# Reading a minibinder's interface with a GerMN domain

The binder covers a patch of strands and neighbouring loops, part nonpolar and part charged, on a GerMN domain-containing protein from an Actinomycetes bacterium. It is a 72-residue minibinder that meets this surface with its second and third helices.

Target: MLVLSGCSFAANITTMKPYAPSDGVRAEVGGVHAQNLLIVIPEEGDEAALIGSLTNETDAPVGVELTQVEGGASASVRVDANSTVRLGTDHERTLAVAVDSVRAGGLAEVRVAVTGADAVTVIVPVVDGTLPEYRDLF

Starting binder: SEEDRRRIEELIEEVRELLRYLGGKSPRDRRTLEGQLEFLQELLQNPSKRNEQRIEIMERNIRRQRRRILAQ

Here is the predicted structure of the unmutated complex.
């Protein structure tokens, strides 16, 4: 298990399902690296969640605003200096979008804006969280 | 472009072939394939939504979906 990206690997070594590597997408903005971004539709409920990680490679904390371009949903996430946040895990806030605003198997646009820096728009896959390879992401 | 249109049409046919292969099996895989099909049809009908990044991501996703389905 080679750790070049955060694809589930394992800081850890955990019990890993066959998780297709790099199903998500990457982006960089303002010294922040977003890795393995994807939107996961849950088995039940009205909201799908953006999953992935944000790594702040700068020496100051930053705010990151995540916006669903066509749906208007947004969330703000703070990433401490030289730190990584895993979106949607360990009580970390993430972008939540209405399930009916996305389609499993399709794509969505997410704007990633770092306070004091530029923003980029990232095209992110939307996946069905009930598929075996994604069930353990929550 | 005309090349982009052809790529999208080829992906649509691949998804349709996978849907026929599944038949009534794996409702979750069927849900994803139907969503892929609908998204590709939207790209075909709306040229302004086509770009290389979207087409490449769809190609990657469908290839991965095919591998998952054929490995069952």
């Amino acid at each position: 298990m080679l750790v070049l990206s955060g694809c589930s690997f394992a800081a850890n070594i955990t019990t890993m399902k066959p998780y297709a590597p790099s199903d998500g997408v990457r982006a960089e903005v303002g010294g922040v690296h977003a890795q393995n971004l994807l939107i996961v539709i849950p088995e039940e409920g009205d909201e799908a969640a953006l999953i992935g990680s944000l790594t702040n490679e700068t020496d100051a904390p930053v705010g990151v605003e995540l916006t669903q371009v066509e749906g208007g949903a947004s969330a703000s996430v703070r990433v401490d200096a030289n730190s990584t946040v895993r979106l949607g895990t360990d009580h970390e806030r993430t972008l939540a979008v209405a399930v009916d605003s996305v389609r499993a198997g399709g794509l969505a646009e997410v704007r990633v804006a770092v306070t004091g820096a530029d923003a980029v728009t990232v095209i992110v896959p939307v996946v069905d969280g009930t598929l075996p390879e994604y069930r353990d992401l929550f | 472009s005309e090349e982009d249109r052809r790529r999208i049409e080829e992906l649509i046919e691949e998804v349709r072939e996978l849907l026929r292969y599944l038949g009534g099996k794996s409702p979750r895989d069927r849900r994803t394939l139907e969503g892929q099909l609908e998204f590709l049809q939207e790209l075909l009908q709306n040229p302004s939504k086509r770009n290389e990044q979207r087409i490449e991501i769809m190609e990657r996703n469908i290839r991965r979906q095919r591998r998952r389905i054929l490995a069952q």

All structures and effects on binding here come from computer modelling, not measurement. Each trial alters the binder and is compared with the parent, the best design so far. Changes made together cannot be judged separately, so explanations are inferences.

## The strands and their charged rim

Problem 1. How does the starting binder fare with F39M in helix 2 and R54W in helix 3?

Solution. Predicted affinity decreases. Met39 lies against target Gly106 and Leu107, as Phe39 does. Trp54 keeps the contacts with target Leu107 and Ile123, but its neutral ring cannot replace arginine's salt bridge to target Glu109, a possible source of the loss.

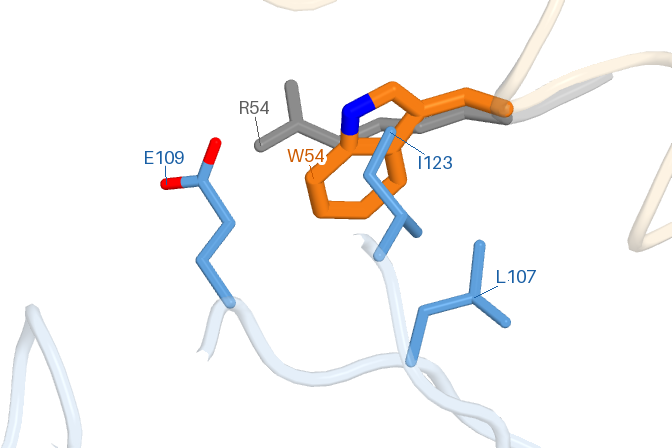
R54W beside target Leu107, Glu109 and Ile123, with the old side chain gray, the new one orange and target residues blue. The close-ups each come from a single predicted structure, whose polar contacts are dashed; the description keeps to bonds found in a majority of the models.

Problem 2. What follows from R31M in helix 2 and Q53M in helix 3?

Solution. The pair is predicted to be severely damaging. Met31 gives up the salt bridge to target Asp128 and only grazes target Ala104, while position 53 loosens against target Ile123. Binder Arg28 takes over the pairing with that aspartate, apparently without making up the difference.

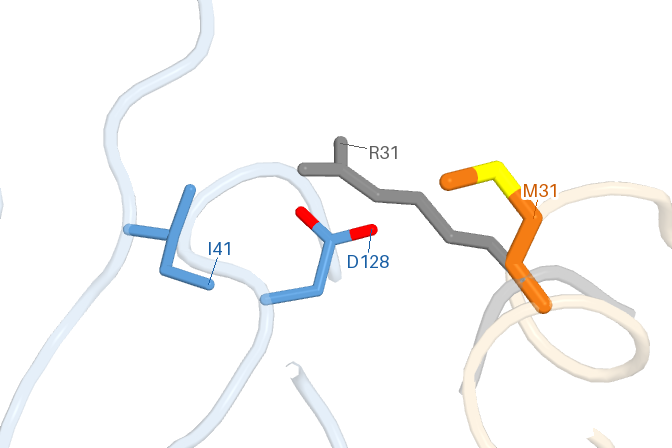
R31M with target Ile41 and Asp128.

Problem 3. What happens when E38Q, R60N and R68Q remove charges from both helices?

Solution. The variant underperforms in silico. Gln38 and Gln68 stay against target Arg103 and Glu133, respectively, but both salt bridges go, the latter giving way to a hydrogen bond. The shorter Asn60 misses the backbone of target Asp23. Together, these weakened polar links probably explain the decline.

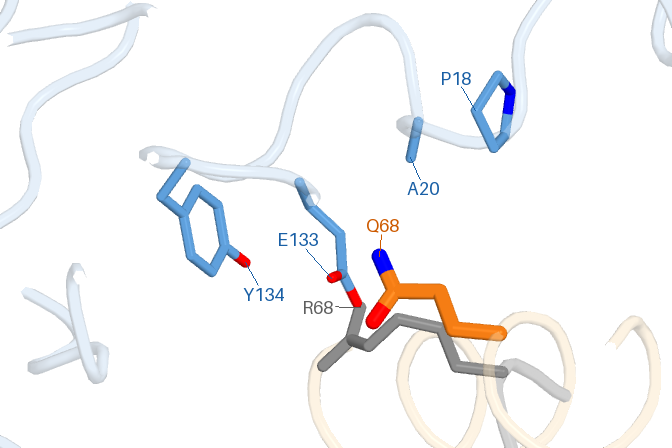
R68Q with target Pro18, Ala20, Glu133 and Tyr134.

## The loops bordering the site

Problem 4. How do R28Q in helix 2 and R50F in the loop before helix 3 compare with the parent?

Solution. They are predicted to be advantageous, and this design becomes the parent. Arg28 simply rests against target Thr130, whereas the amide of Gln28 hydrogen-bonds to that residue's backbone and also meets target Leu131. Position 50 has no lasting contact before or after, though an indirect effect is possible. Elsewhere, binder Arg67 settles against target Tyr19.

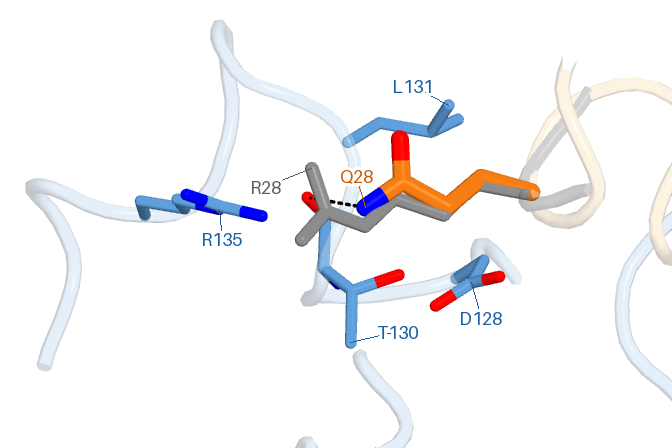
R28Q with target Asp128, Thr130, Leu131 and Arg135.

Problem 5. What is the effect of R60Q, R64I and R67L along helix 3?

Solution. The calculation disfavors them. Position 60 loses its hydrogen bond to the backbone of target Asp23, and Leu67 leaves target Tyr19. Ile64, like Arg64 in this parent, merely brushes the target. Shorter, uncharged side chains may struggle to reach this polar edge.

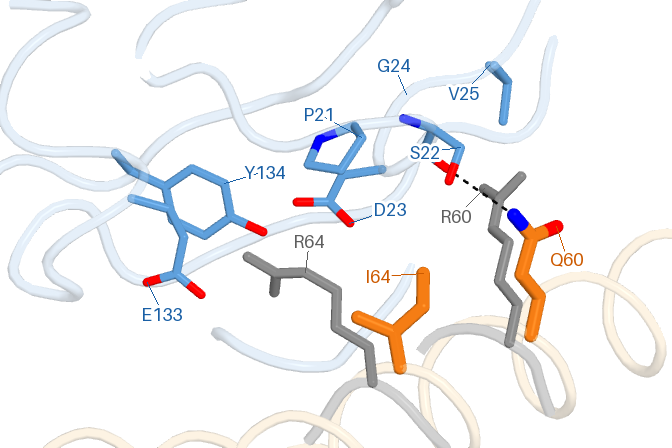
R64I and R60Q near target Pro21, Ser22, Asp23 and Glu133.

Problem 6. Where do E42A in helix 2 and E59K and R63M in helix 3 leave the design?

Solution. It ranks worse. Alanine cannot keep Glu42's salt bridge to target Arg103, and positions 63 and 67 both lose contact with target Tyr19. Position 59 stays clear of the target with either charge, so the lost contacts are the more visible explanation.

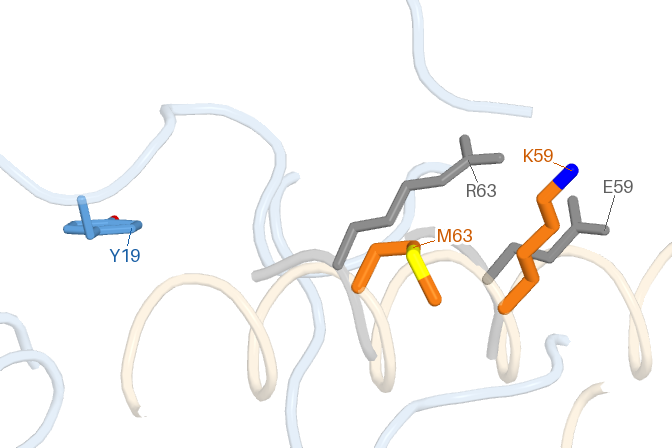
R63M and E59K with target Tyr19.

## Around target Gly105 and Leu107

Problem 7. How does the parent respond to R31Q and F39M, both in helix 2?

Solution. Predicted affinity decreases sharply. Neutral Gln31 abandons target Asp128, while Met39 keeps the old contacts and adds target Arg103. New hydrogen bonds elsewhere do not rescue the design. F39M accompanies a smaller loss in trial 1, and both replacements of Arg31 accompany large ones, which points toward the missing arginine.

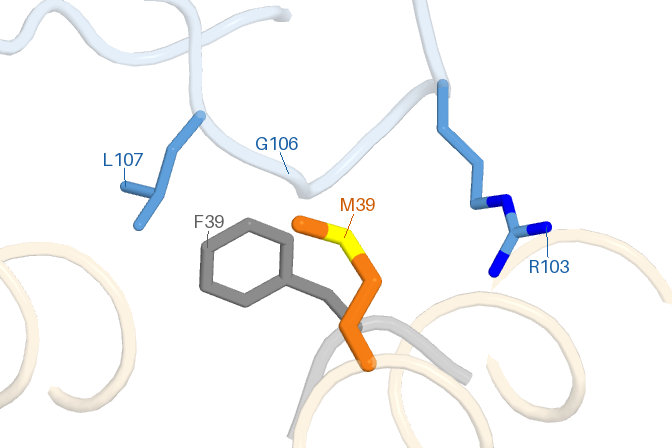
F39M with target Arg103, Gly106 and Leu107.

Problem 8. What comes of Q45E in helix 2 and I57V in helix 3?

Solution. This design ranks far worse. Binder Ile57 nestles among target Val25, Leu107, Ile123 and Pro125. Valine, one carbon smaller, loses target Val25 and Ile123. Position 45 makes no lasting contact in either form, so an underfilled hydrophobic patch is the likelier cause.

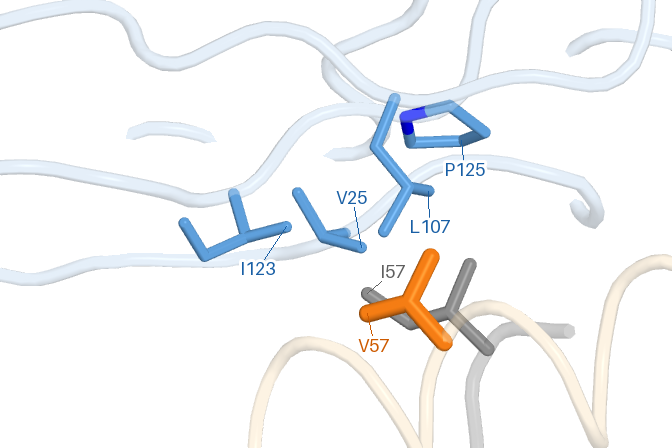
I57V with target Val25, Leu107, Ile123 and Pro125.

Problem 9. What do G35N in helix 2 and R60Q in helix 3 do?

Solution. They are predicted to be damaging. Where glycine only skims the surface, Asn35 meets target Arg103 and hydrogen-bonds to the backbone of target Ala104. However, Gln60 loses target Asp23, and the salt bridge from binder Arg31 to target Asp128 disappears. The added side chain may disturb its neighbours.

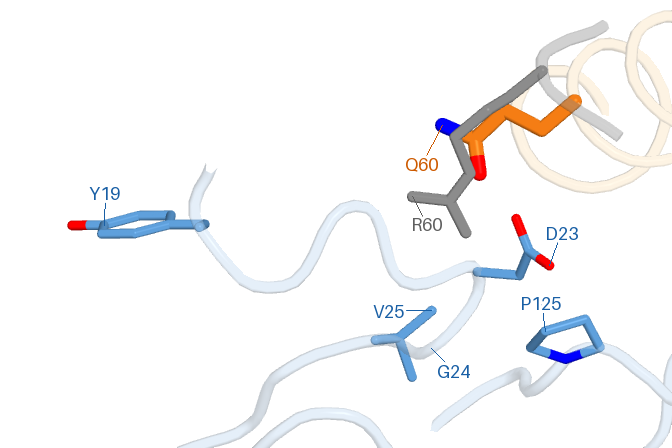
R60Q with target Tyr19, Asp23, Gly24, Val25 and Pro125.

Problem 10. How do G35E and Q36L in helix 2 fare alongside R67V in helix 3?

Solution. The calculation strongly disfavors them and cannot place the binder reliably, so the new contacts are unknown. In the parent, Gly35 sits close to target Arg103, Ala104 and Gly105, Gln36 meets target Gly105, and Arg67 meets target Tyr19. Crowding at position 35 is one possibility.

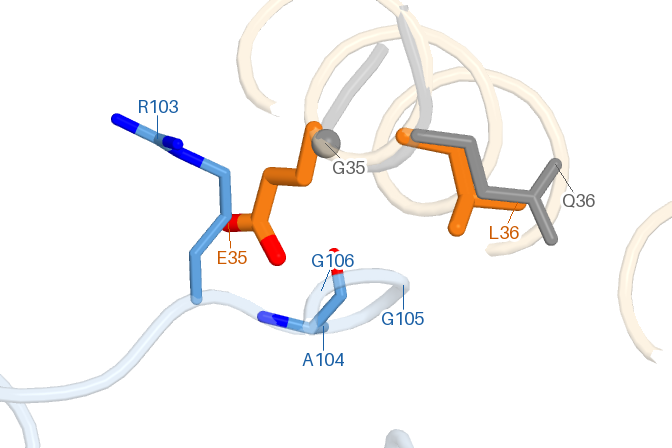
G35E and Q36L, overlaid on the parent's pose, with target Arg103, Ala104, Gly105 and Gly106.

Problem 11. What results from T32M and Q36N in helix 2 with N61Q in helix 3?

Solution. Predicted affinity increases, and all three changes pass into the new parent. Thr32 makes only glancing contacts, whereas the longer, flexible Met32 spreads across target Ala104, Gly105, Val127, Asp128 and Leu131. Asn36 hydrogen-bonds to the backbone of target Gly105, and Gln61 rests against the same glycine. This closer fit seems to outweigh the lost contacts of binder Arg60 and Arg67.

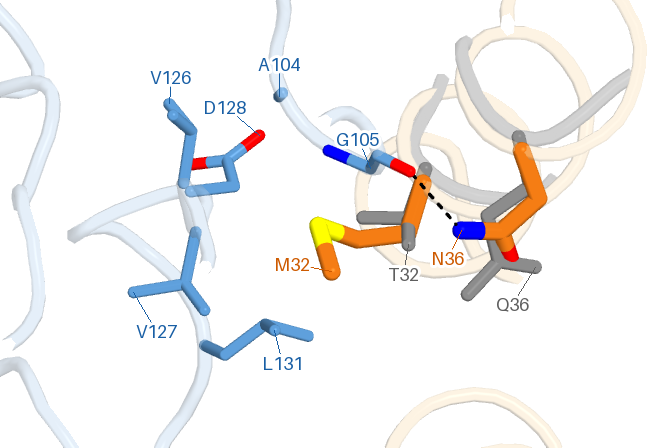
T32M and Q36N with target Ala104, Gly105, Val127, Asp128 and Leu131.

Problem 12. What happens with M32K in helix 2, K49I in the following loop and I57M in helix 3?

Solution. The variant badly underperforms in silico, with no dependable binding arrangement. Lysine would bring charge into Met32's largely nonpolar seat, and methionine would reshape the fit of branched Ile57. Either could be responsible, while the parent's Lys49 only grazes target Glu70.

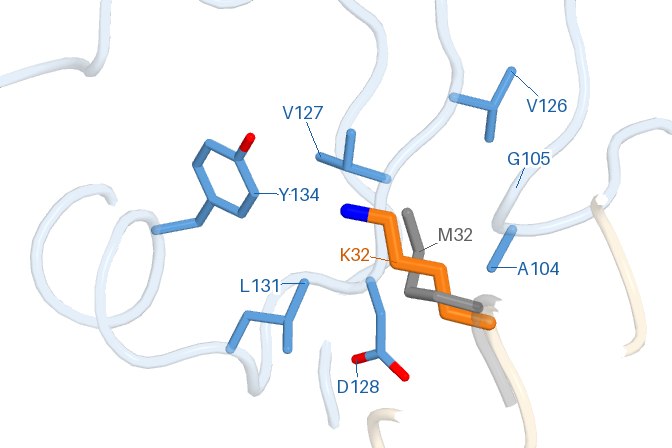
M32K, overlaid on the parent's pose, with target Ala104, Gly105, Val127, Asp128 and Leu131.

Problem 13. How does the design take D29Q in helix 2 and M58Q in helix 3?

Solution. They are predicted to be tolerated, with no clear gain, so the parent stays. Position 29 still just brushes target Leu131. Gln58 trades methionine's nonpolar contact with target Leu107 for a hydrogen bond to the backbone of target Gly105, perhaps an even exchange.

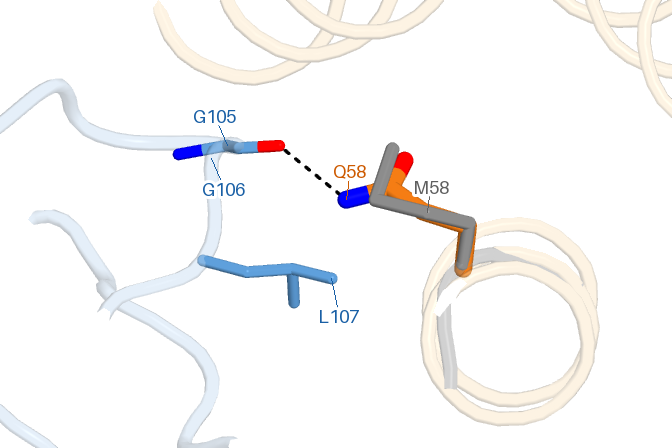
M58Q with target Gly105, Gly106 and Leu107.

## Target Arg103 and the stretch from Asp128 to Glu133

Problem 14. What is the outcome of D29M and E38H in helix 2?

Solution. Predicted affinity is essentially unchanged, and the parent is retained. Met29 makes fuller contact with target Leu131. His38 hydrogen-bonds to target Arg103, which loses its salt bridges to binder positions 38 and 42. Those bridges therefore seem replaceable, at least with contact gained elsewhere.

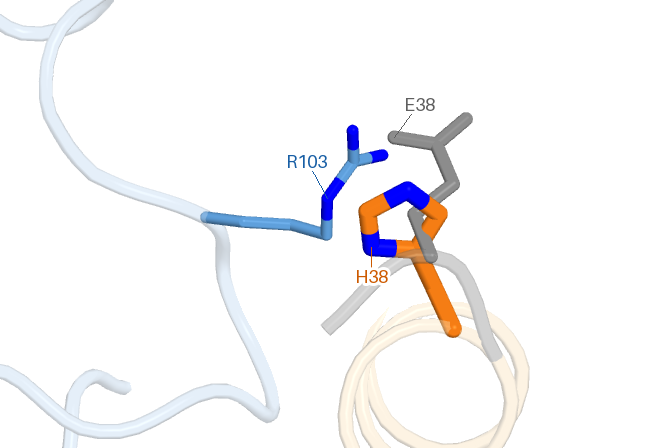
E38H with target Arg103.

Problem 15. How do E38D in helix 2 and R68Y in helix 3 rank?

Solution. They rank far worse than the parent. Asp38 keeps its charge and still touches target Arg103, but forms no salt bridge, presumably being too short. Tyr68 lies against target Glu133 without arginine's charge pairing and loses target Leu131. Both helices thus give up an ionic link.

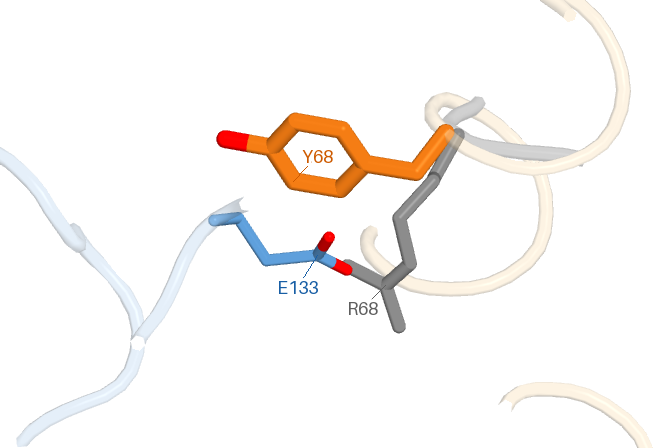
R68Y with target Glu133, the parent overlaid on the new pose.

Problem 16. What follows from M32V in helix 2 and R54I in helix 3?

Solution. A steep decrease in affinity is predicted. Short Val32 only skims the surface that methionine covers. Ile54 keeps target Ile123 but loses target Leu107 and the salt bridge to target Glu109. Nonpolar character without reach appears insufficient.

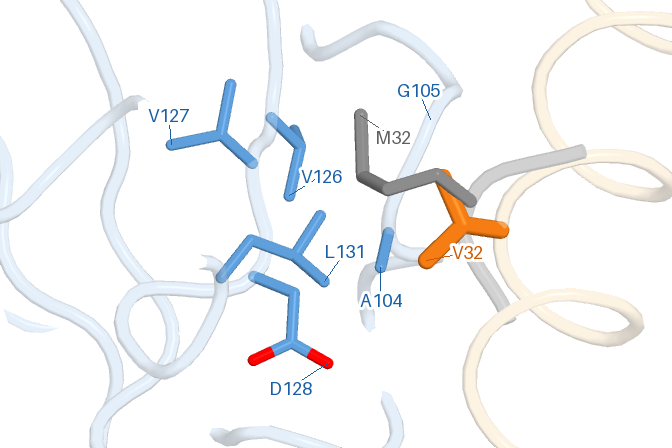
M32V with target Ala104, Gly105, Val127, Asp128 and Leu131.

Problem 17. How does the calculation judge Q28Y and E42D in helix 2 with Q53D in helix 3?

Solution. It strongly disfavors them. Tyr28 keeps target Leu131 and adds target Pro132, and Asp42 preserves the salt bridge to target Arg103. Asp53 pulls away from nonpolar target Ile123, a poor partner for a charge, and binder Arg68 loses target Leu131. These modest shifts do not fully explain so large a loss.

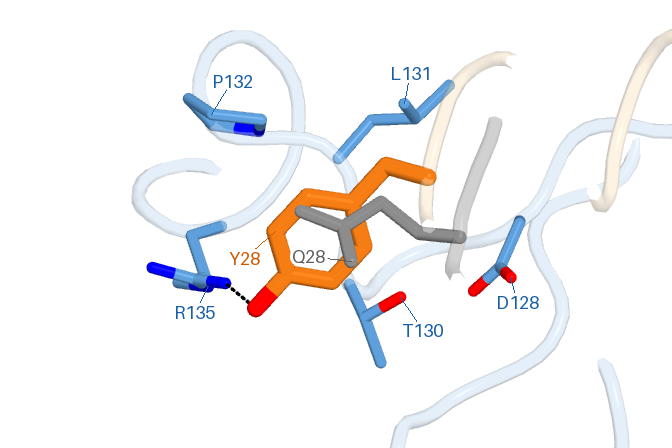
Q28Y with target Asp128, Thr130, Leu131, Pro132 and Arg135.

Problem 18. What do R64A and R68Y do in helix 3?

Solution. The pair underperforms in silico. In this parent, Arg64 and Arg68 form salt bridges to target Asp23 and Glu133, respectively. Both are lost, although Tyr68 hydrogen-bonds to that aspartate. Binder Asp29 also ends up near the like-charged target Glu133. This acidic edge seems to prefer positive partners.

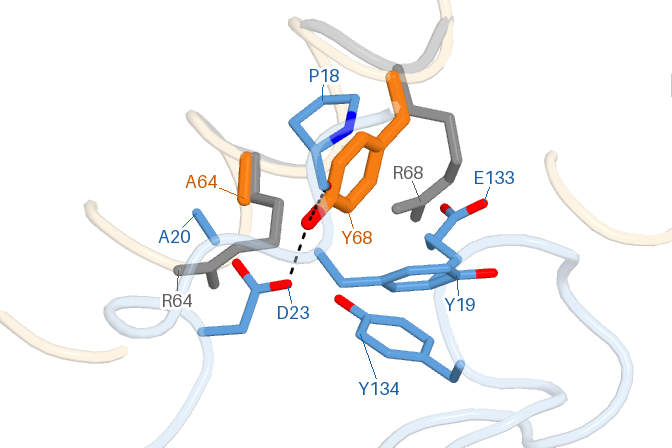
R68Y and R64A with target Tyr19, Asp23, Glu133 and Tyr134, the parent overlaid on the new pose.

Problem 19. How do D29Y and L43V in helix 2 compare with the parent?

Solution. The variant outperforms it in silico, and both changes are kept. Asp29 hardly reaches target Leu131, whereas Tyr29 lies against target Leu131 and Glu133 and hydrogen-bonds to the glutamate. Gln29 and Met29 show no such bond, so tyrosine's ring and hydroxyl may both help. Position 43 remains away from the target, and binder Glu42 loses its salt bridge to target Arg103.

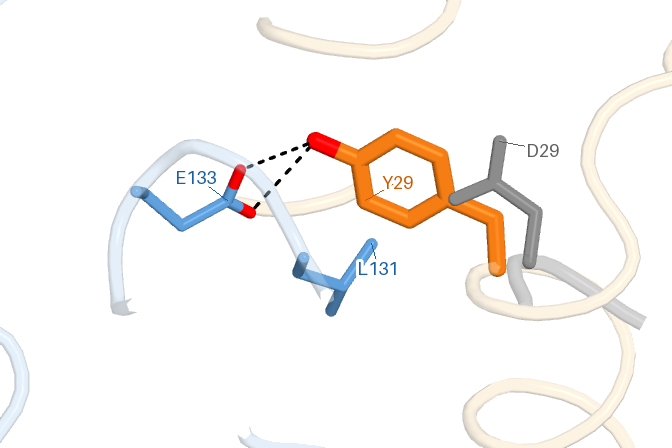
D29Y with target Leu131 and Glu133.

## What the target wants from a binder

The best design overall comes from trial 19 and carries R28Q, D29Y, T32M, Q36N, L43V, R50F and N61Q. It ranks far better than the start, with a confidently predicted interface.

Final binder: SEEDRRRIEELIEEVRELLRYLGGKSPQYRRMLEGNLEFLQEVLQNPSKFNEQRIEIMERQIRRQRRRILAQ

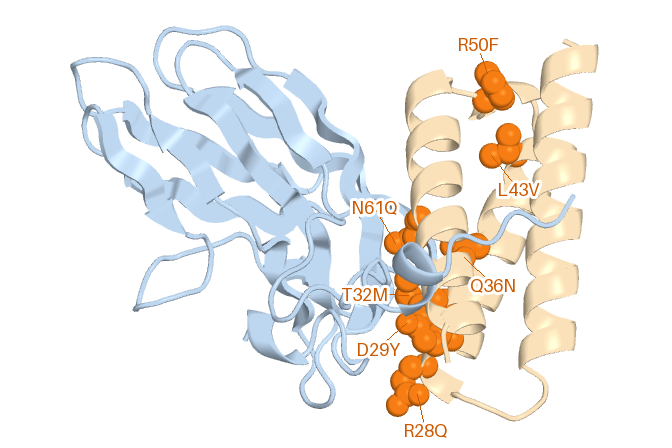
The final complex, with the target pale blue, the binder pale orange and side chains that differ from the start as orange spheres.

The predictions favor a well-filled nonpolar centre. Binder Ile57 covers target Val25, Ile123 and Pro125, flanked by Phe39 and Arg54 on target Leu107 and Gln53 on target Ile123. Position 32 suits a long, uncharged methionine reaching from target Ala104 to Leu131, while position 58 appears to accept methionine or glutamine.

Around that centre, they favor polar groups with the right reach: Asn36 for the backbone of target Gly105, Gln28 beside target Thr130, Tyr29 for target Leu131 and Glu133, and glutamate or possibly histidine at 38 for target Arg103. The acidic rim suits arginines, with Arg31 facing target Asp128, and Arg64 and Arg68 facing target Asp23 and Glu133.

Although no change is tested alone, the predictions argue against neutralizing those arginines, shortening positions 32, 38, 54 or 57, enlarging Gly35, and placing charge at 32 or 53.